The binder covers a patch of loops and short stretches of helix on a metal-binding protein from Halieaceae. This surface offers a cluster of cysteines, two methionines and several aliphatic side chains, interspersed with polar groups and exposed backbone.

Target sequence: MKMRAHTLAILIGLLLAPRVMASDSQEITLMKVYKSETCGCCLHWMAHLEEHQISSEGVHPQNLASFKEAFGIAPQFQSCHTGVIDDRFVFEGHVPAKHIKQFLESPPSGAIGLSVPGMPVGSPGMEIGDRFDPYTVVQLNADGTTQPFAQISTPSDQF

The starting design is a minibinder of 64 residues: MITLEEALEFFPDMESEMEAFYPGKGGRLTEDDLRIFFDVQNSYSEDYTEELEEEFEEFLERFR

Predicted structure:
């Protein structure tokens, strides 16, 4: 009887689906990380994200600079990689997971995302011993304006 | 001082990373800048070797 095997497959699927939906619908955050194939500091940033419950996967576009321009990221706010969530919010550079979560919990009106311009030493994925360059997490807005989101003066400000 | 073009001779597949590393610095890099860049790029790599370190130091000698 072909119907019994079909019924068993449905029950197994139902058990997996509710658990996945309940777990994923509230806490899933998948960061698509647009980077060069060889970027080591990008992989370190992705490890930082994973440690803070932000899943990520690398994407290697043919022209990364054109991709950043398409998202409206002005050159002075660019970094080595561009993170994207939901094809909507950008996280340019070594943005701490703390600030990514703060932004996503209550996105500011008119904001498209955050940027940590350049590659500040000591930012997530740029750790070298006890060296630390203070930096600003910058909010990027759809109208092309920017504003400070957070000031990172010491390493503990990133957590 | 080391230009972005000169740095890319050692890091040829890392133009995006190098350009992001120096936004607004005008492409003037120090040996310490390149040391930091080398170290962060290789901290995740299984391909780091003493030979790669020696090649990097030989590259830096060009600018001394």
């Amino acid at each position: 009887m072909k119907m019994r095997a079909h019924t068993l497959a449905i029950l197994i699927g139902l058990l997996l689906a509710p658990r996945v939906m309940a777990s994923d619908s509230q806490e899933i955050t998948l960061m698509k990380v647009y980077k060069s194939e060889t970027c080591g500091c990008c992989l370190h940033w992705m490890a930082h994200l994973e440690e803070h419950q932000i899943s990520s996967e690398g994407v290697h576009p043919q022209n990364l600079a054109s991709f950043k321009e398409a998202f409206g990221i002005a050159p002075q706010f660019q970094s080595c990689h561009t993170g994207v969530i939901d094809d909507r919010f950008v996280f340019e550079g070594h943005v701490p997971a703390k600030h990514i979560k703060q932004f996503l919990e209550s996105p500011p009106s008119g904001a498209i995302g955050l940027s940590v311009p350049g590659m500040p030493v000591g930012s997530p994925g740029m750790e070298i011993g006890d060296r630390f360059d203070p930096y600003t997490v910058v909010q990027l807005n759809a109208d092309g304006t920017t504003q400070p989101f957070a000031q990172i003066s010491t390493p503990s400000d990133q957590f | 001082m080391i230009t972005l073009e000169e740095a890319l001779e050692f890091f040829p597949d890392m133009e995006s990373e190098m350009e992001a590393f120096y936004p607004g610095k005008g492409g003037r890099l120090t040996e310490d800048d390149l040391r930091i860049f080398f170290d962060v790029q290789n901290s995740y790599s299984e391909d780091y070797t003493e030979e790669l370190e020696e090649e990097f130091e030989e590259f830096l000698e060009r600018f001394r």

All structures and outcomes here are computed predictions, and none has been tested in the laboratory. Each mutant is made from the template, meaning the best design so far, and changes always refer to the binder.

We begin with E17R, F21W, P23N and Y44W, which together make binding less likely, by the model. In the template, binder Glu17 hydrogen-bonds to target Ser36 and lies against target Cys39 and Cys80. Binder Phe21 rests on target Met119 and Met126, binder Tyr44 on target Leu43 and His44, and binder Pro23 grazes target Gly118. Enlarging three interface residues may crowd them, but the mutant cannot be placed reliably, so its contacts are unknown.

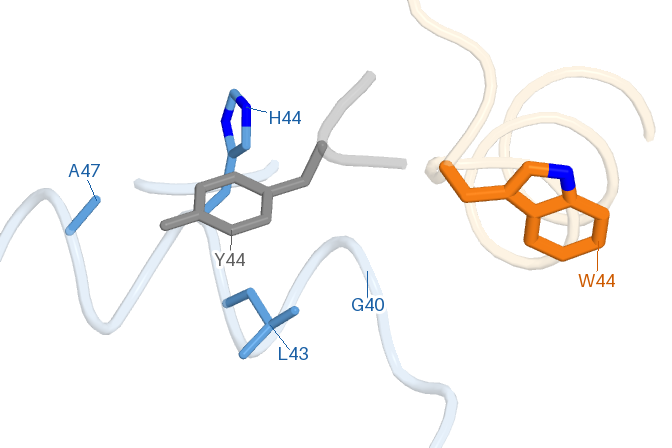
Y44W overlaid on the template's pose near target Leu43, His44 and Ala47, with the old side chain gray, the new one orange and target residues blue. These views use one predicted model apiece and draw its polar contacts as dashes; a bond that most other predictions lack is treated as absent in the text.

The next mutant carries D13Q, E17Q and F37L, and the model rates it less likely to bind. Binder Asp13 originally brushes target Ser36 and Thr38, while binder Phe37, in helix 3, leans on target Met119. Two negative charges and an aromatic ring disappear, and without a dependable pose we cannot say which loss matters.

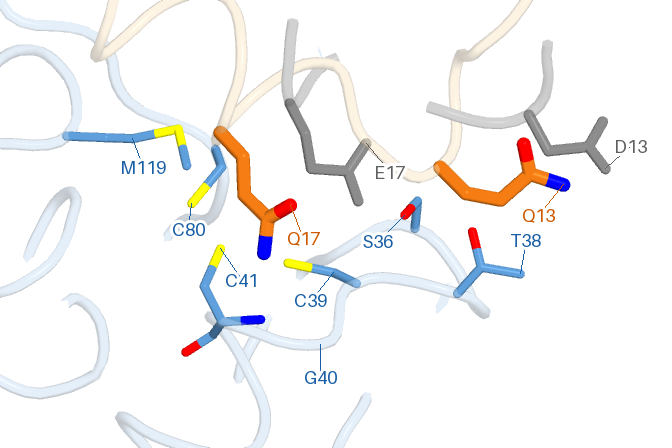
E17Q and D13Q superimposed on the template's pose, beside target Ser36, Thr38, Cys39 and Cys80.

V40M alone lowers the predicted likelihood of binding. Binder Val40, in helix 3, nestles among target Cys41, Met126 and Ile128. Methionine is also hydrophobic, so its longer, unbranched shape is the probable difficulty, although no clear binding arrangement emerges to confirm this.

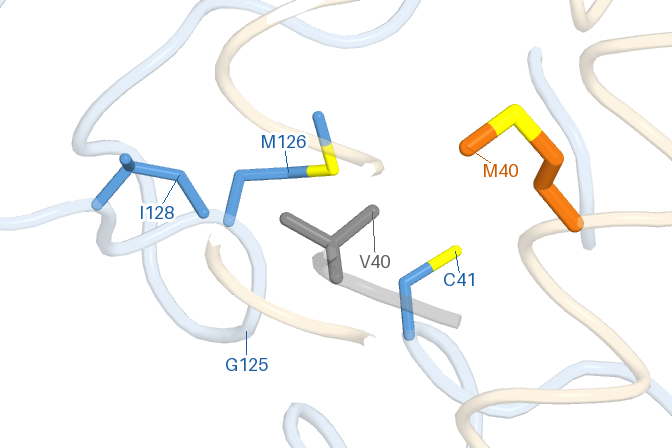
V40M laid onto the template's pose among target Cys41, Met126 and Ile128.

With E17L, F21H, F37K and S43G, the design is less likely to bind, by the model. Both binder phenylalanines touching target Met119 become polar or charged, and binder positions 17 and 43 lose the groups that hydrogen-bond to target Ser36 and His44. Any of these could hurt, and the mutant's placement is uncertain.

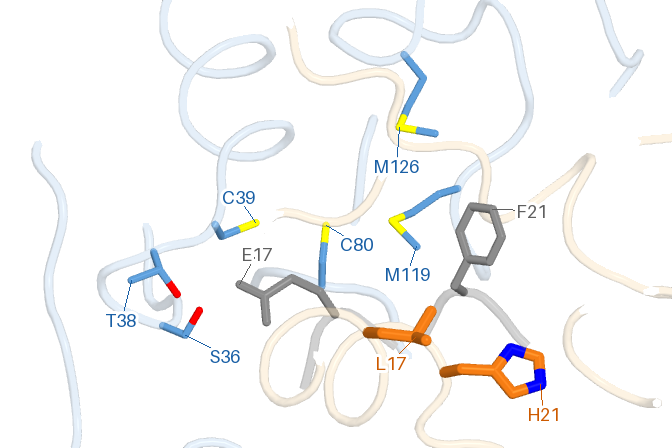
E17L and F21H with target Ser36, Cys39, Cys80, Met119 and Met126.

Combining E17R, F21Y and D39E also makes predicted binding less likely, so the starting design remains the template. Arginine reverses the charge facing target Ser36, tyrosine brings a hydroxyl toward the target methionines, and glutamate lengthens a residue that only skims target Ile128. No trustworthy pose is available to separate these effects.

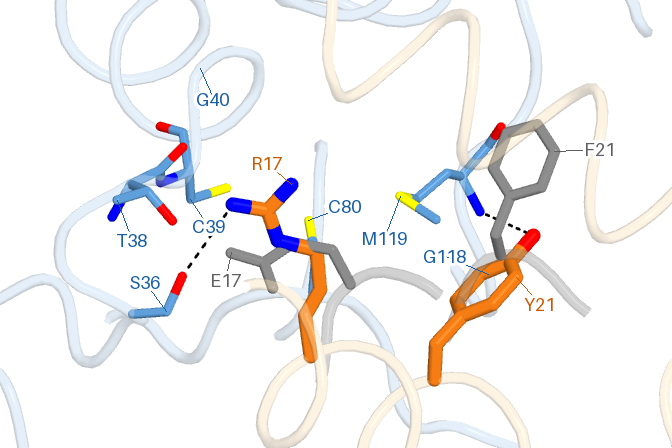
E17R and F21Y near target Ser36, Cys39, Cys80 and Met119.

Two loop changes, M14N and S45Y, give a mutant that is more likely to bind, by the model, and it becomes the template. Binder Met14 simply rests against target Thr38, whereas asparagine hydrogen-bonds to both its side chain and its backbone. Binder Ser45 has no lasting partner, but tyrosine reaches the target, bonding to the Glu37 backbone and covering Thr38, Gly40 and Leu43. Either change could supply the gain.

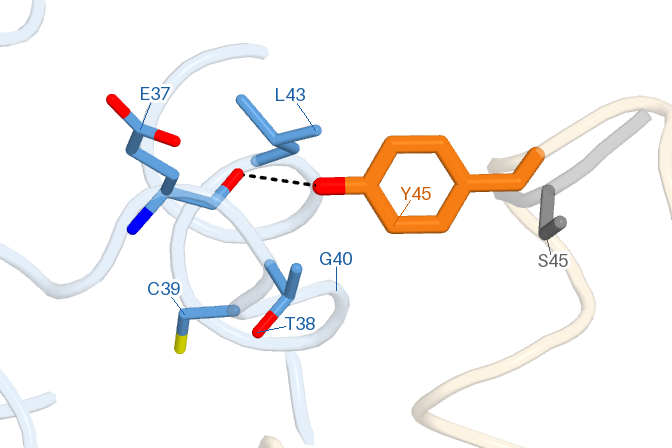
S45Y beside target Glu37, Thr38, Gly40 and Leu43.

D13E, S16I, R28K and V40I together leave the design far less likely to bind in the prediction, with no reliable pose. In the template, the backbones of binder Asp13 and Val40 bond to target Thr38 and His44 respectively, binder Ser16 hardly reaches target Cys80, and binder Arg28 makes no steady contact. These contacts do not explain so large a drop from mostly conservative changes.

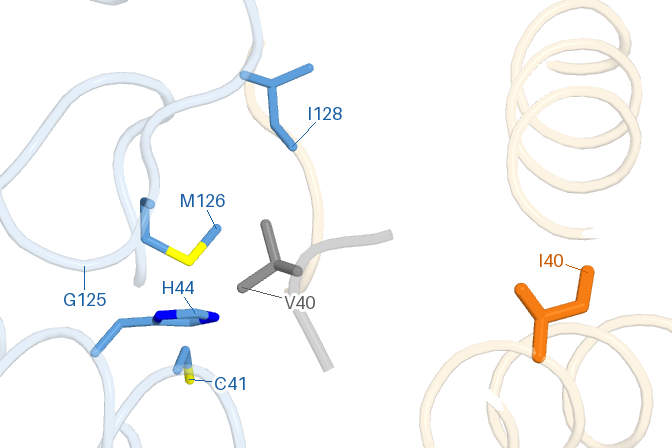
V40I overlaid on the template's pose, with target Cys41, His44, Met126 and Ile128.

Taken by itself, S16I raises the modelled likelihood of binding and is carried forward. Where serine in helix 2 just grazes target Cys80, isoleucine packs against both Cys80 and target Leu64, presumably burying more nonpolar surface. A useful change can therefore hide inside an unfavorable combination.

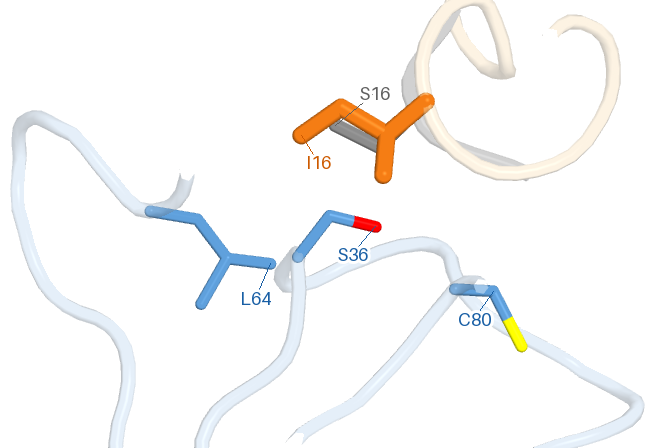
S16I with target Ser36, Leu64 and Cys80.

Next come P23N, D39H and V40I. The model finds this mutant more likely to bind, and all three enter the template. Binder His39 settles against target Ile128, which aspartate scarcely touched. Binder Ile40 keeps valine's three packing partners and makes a backbone hydrogen bond to target His44; unlike methionine, it retains valine's branching. Binder position 23 has no steady contact before or after. Fuller packing along helix 3 is a plausible cause, though no change is isolated.

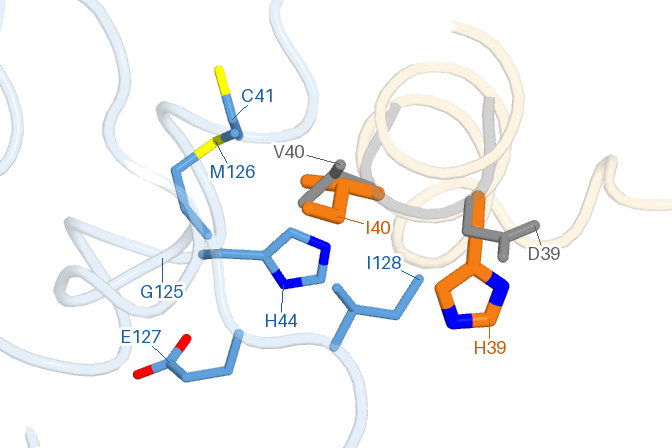
V40I and D39H near target Cys41, His44, Met126 and Ile128.

Q41E leaves the design about as likely to bind, by the model, and is not adopted. Binder Gln41, in helix 3, touches target Cys41 and bonds to its backbone. Glutamate extends both interactions to target Gly40, and binder Glu17 picks up target Met119. The cost of partly burying a charge may offset these additions.

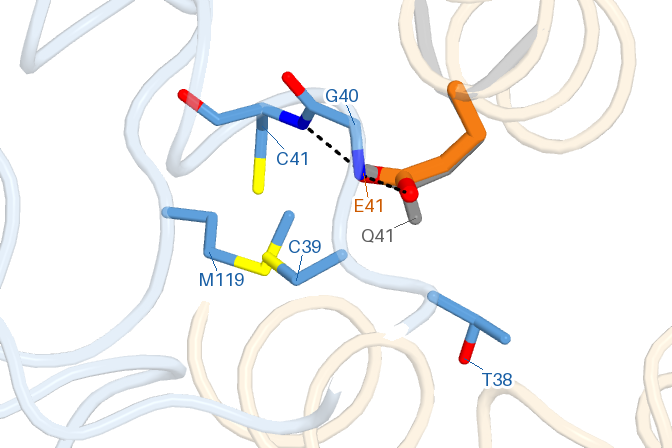
Q41E beside target Gly40, Cys41 and Met119.

After the single change E17F, predicted binding is far less likely. Phenylalanine still touches target Cys39 and Cys80 and adds target Met119, but cannot hydrogen-bond to target Ser36. Elsewhere, binder Asn14 loses its bond to the target Thr38 backbone, and binder Phe37 and Ile40 lose target Met119 and Ile128 respectively. The glutamate appears to be a polar anchor that helps seat the rest of the interface.

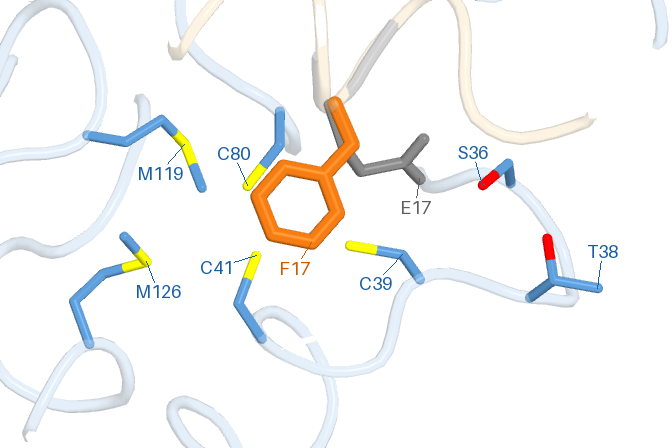
E17F among target Ser36, Cys39, Cys80 and Met119.

Pairing D13E with Q41E makes no appreciable difference to the modelled chance of binding, and the template stands. Binder Glu41 behaves as before. Binder position 13 bonds to target Thr38 through its own backbone, which may be why either acid serves. D13E alone thus seems an unlikely cause of the earlier steep drop.

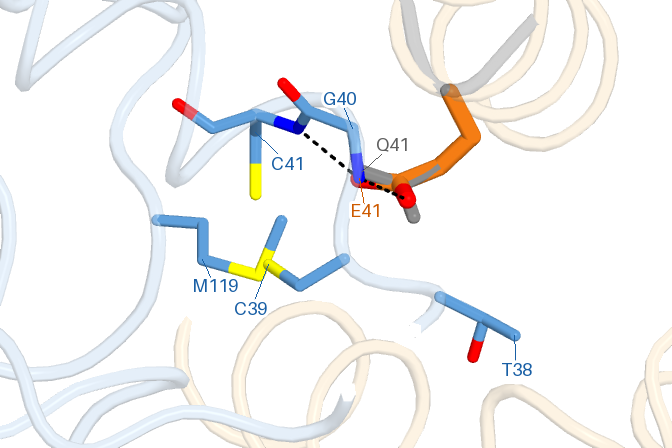
Q41E with target Thr38, Gly40 and Cys41.

A mutant bearing E31V, Q41E, Y44F and L52E is more likely to bind, by the model, and takes over as template. Binder Phe44 keeps target Leu43 and His44 and also reaches target Ala47, a small nonpolar residue suited to a ring without a hydroxyl. Binder Glu41 again bonds to the backbone of target Gly40 and Cys41, while binder positions 31 and 52 remain without steady contacts. Three interactions lapse: binder Ile40 with target Ile128, binder Ser43 with target His44, and binder Tyr45 with target Thr38. Y44F is a tempting explanation, but the four changes share the credit.

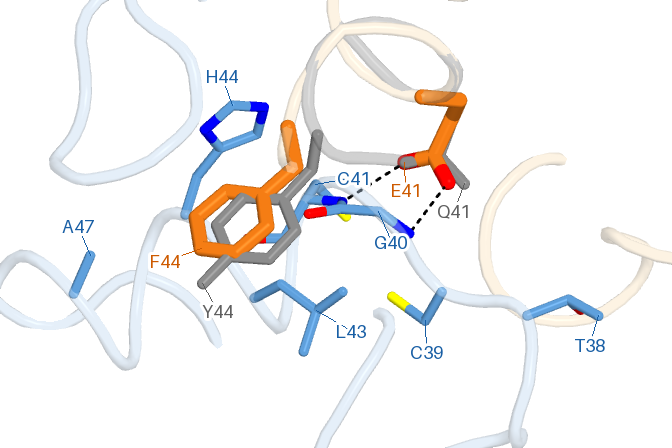
Q41E and Y44F against target Gly40, Cys41, Leu43, His44 and Ala47.

F44L reduces the likelihood of binding in the model. Leucine keeps target Leu43 and His44 but falls short of target Ala47, and a new contact between binder Glu17 and target Met119 does not compensate. This binder loop position seems to need the reach of a ring as well as hydrophobicity.

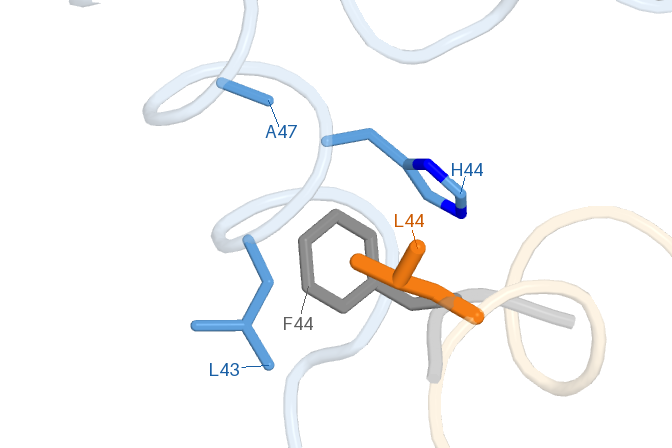
F44L with target Leu43, His44 and Ala47.

With D32A, the predicted chance of binding is essentially unchanged, and the template keeps its aspartate. Binder Asp32, in helix 3, forms a salt bridge with target Arg131, which alanine only brushes. The bridge apparently contributes little, as is common when water competes for both charges.

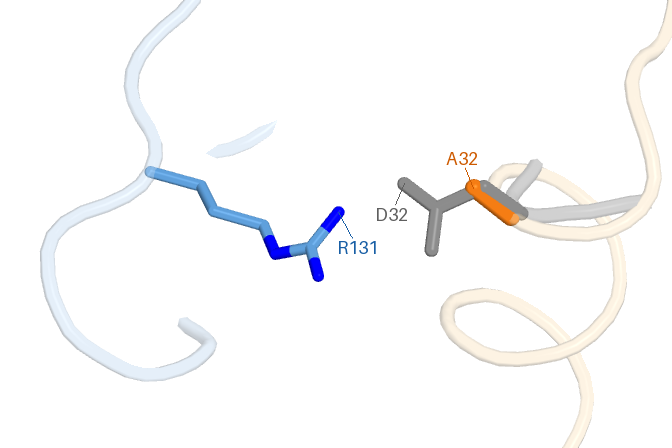
D32A beside target Arg131.

E17I and A20T, both in helix 2, make the design far less likely to bind, by the model. Isoleucine keeps the cysteine contacts and adds target Met119, but gives up hydrogen bonds to target Ser36 and the target Cys39 backbone. Threonine adds target Gly118 to alanine's partners, target Ser79 and Met119. Although binder Ser43 regains its bond to target His44, binder Asn14, Ile16 and Phe44 each lose a contact. The result echoes E17F, though threonine may contribute.

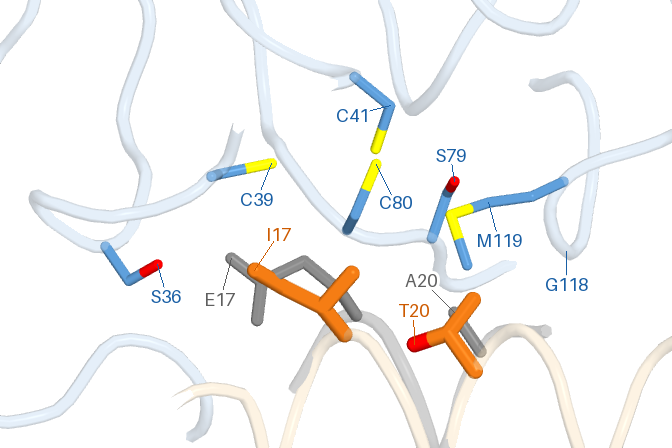
E17I and A20T near target Ser36, Cys39, Ser79, Cys80 and Met119.

The best design overall carries M14N, S16I, P23N, E31V, D39H, V40I, Q41E, Y44F, S45Y and L52E. By the model, it is far more likely to bind than the starting design, and its interface is predicted with confidence.

Final sequence: MITLEEALEFFPDNEIEMEAFYNGKGGRLTVDDLRIFFHIENSFYEDYTEEEEEEFEEFLERFR

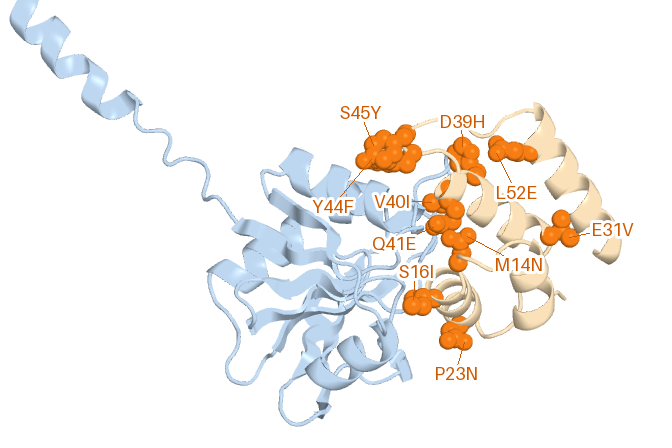
The final complex, with the target pale blue, the binder pale orange and side chains that differ from the start as orange spheres.

For this target, the predictions favor a few hydrogen-bonding groups surrounded by close nonpolar packing. The clearest preference is for glutamate at binder position 17, facing target Ser36 and Cys39. Around it, the favored binder has Ile16 against target Leu64 and Cys80, Ala20, Phe21 and Phe37 around target Met119, a branched Ile40 against target Cys41 and Met126, and Phe44 reaching target Ala47. Binder Asn14 at target Thr38, His39 at target Ile128 and Tyr45 at target Leu43 are supported only in combinations. Binder position 41 accepts glutamine or glutamate, and the salt bridge from binder position 32 appears optional. The predictions argue against methionine at binder position 40, leucine at 44 and, above all, trading the hydrogen bonds of binder Glu17 for hydrophobic bulk.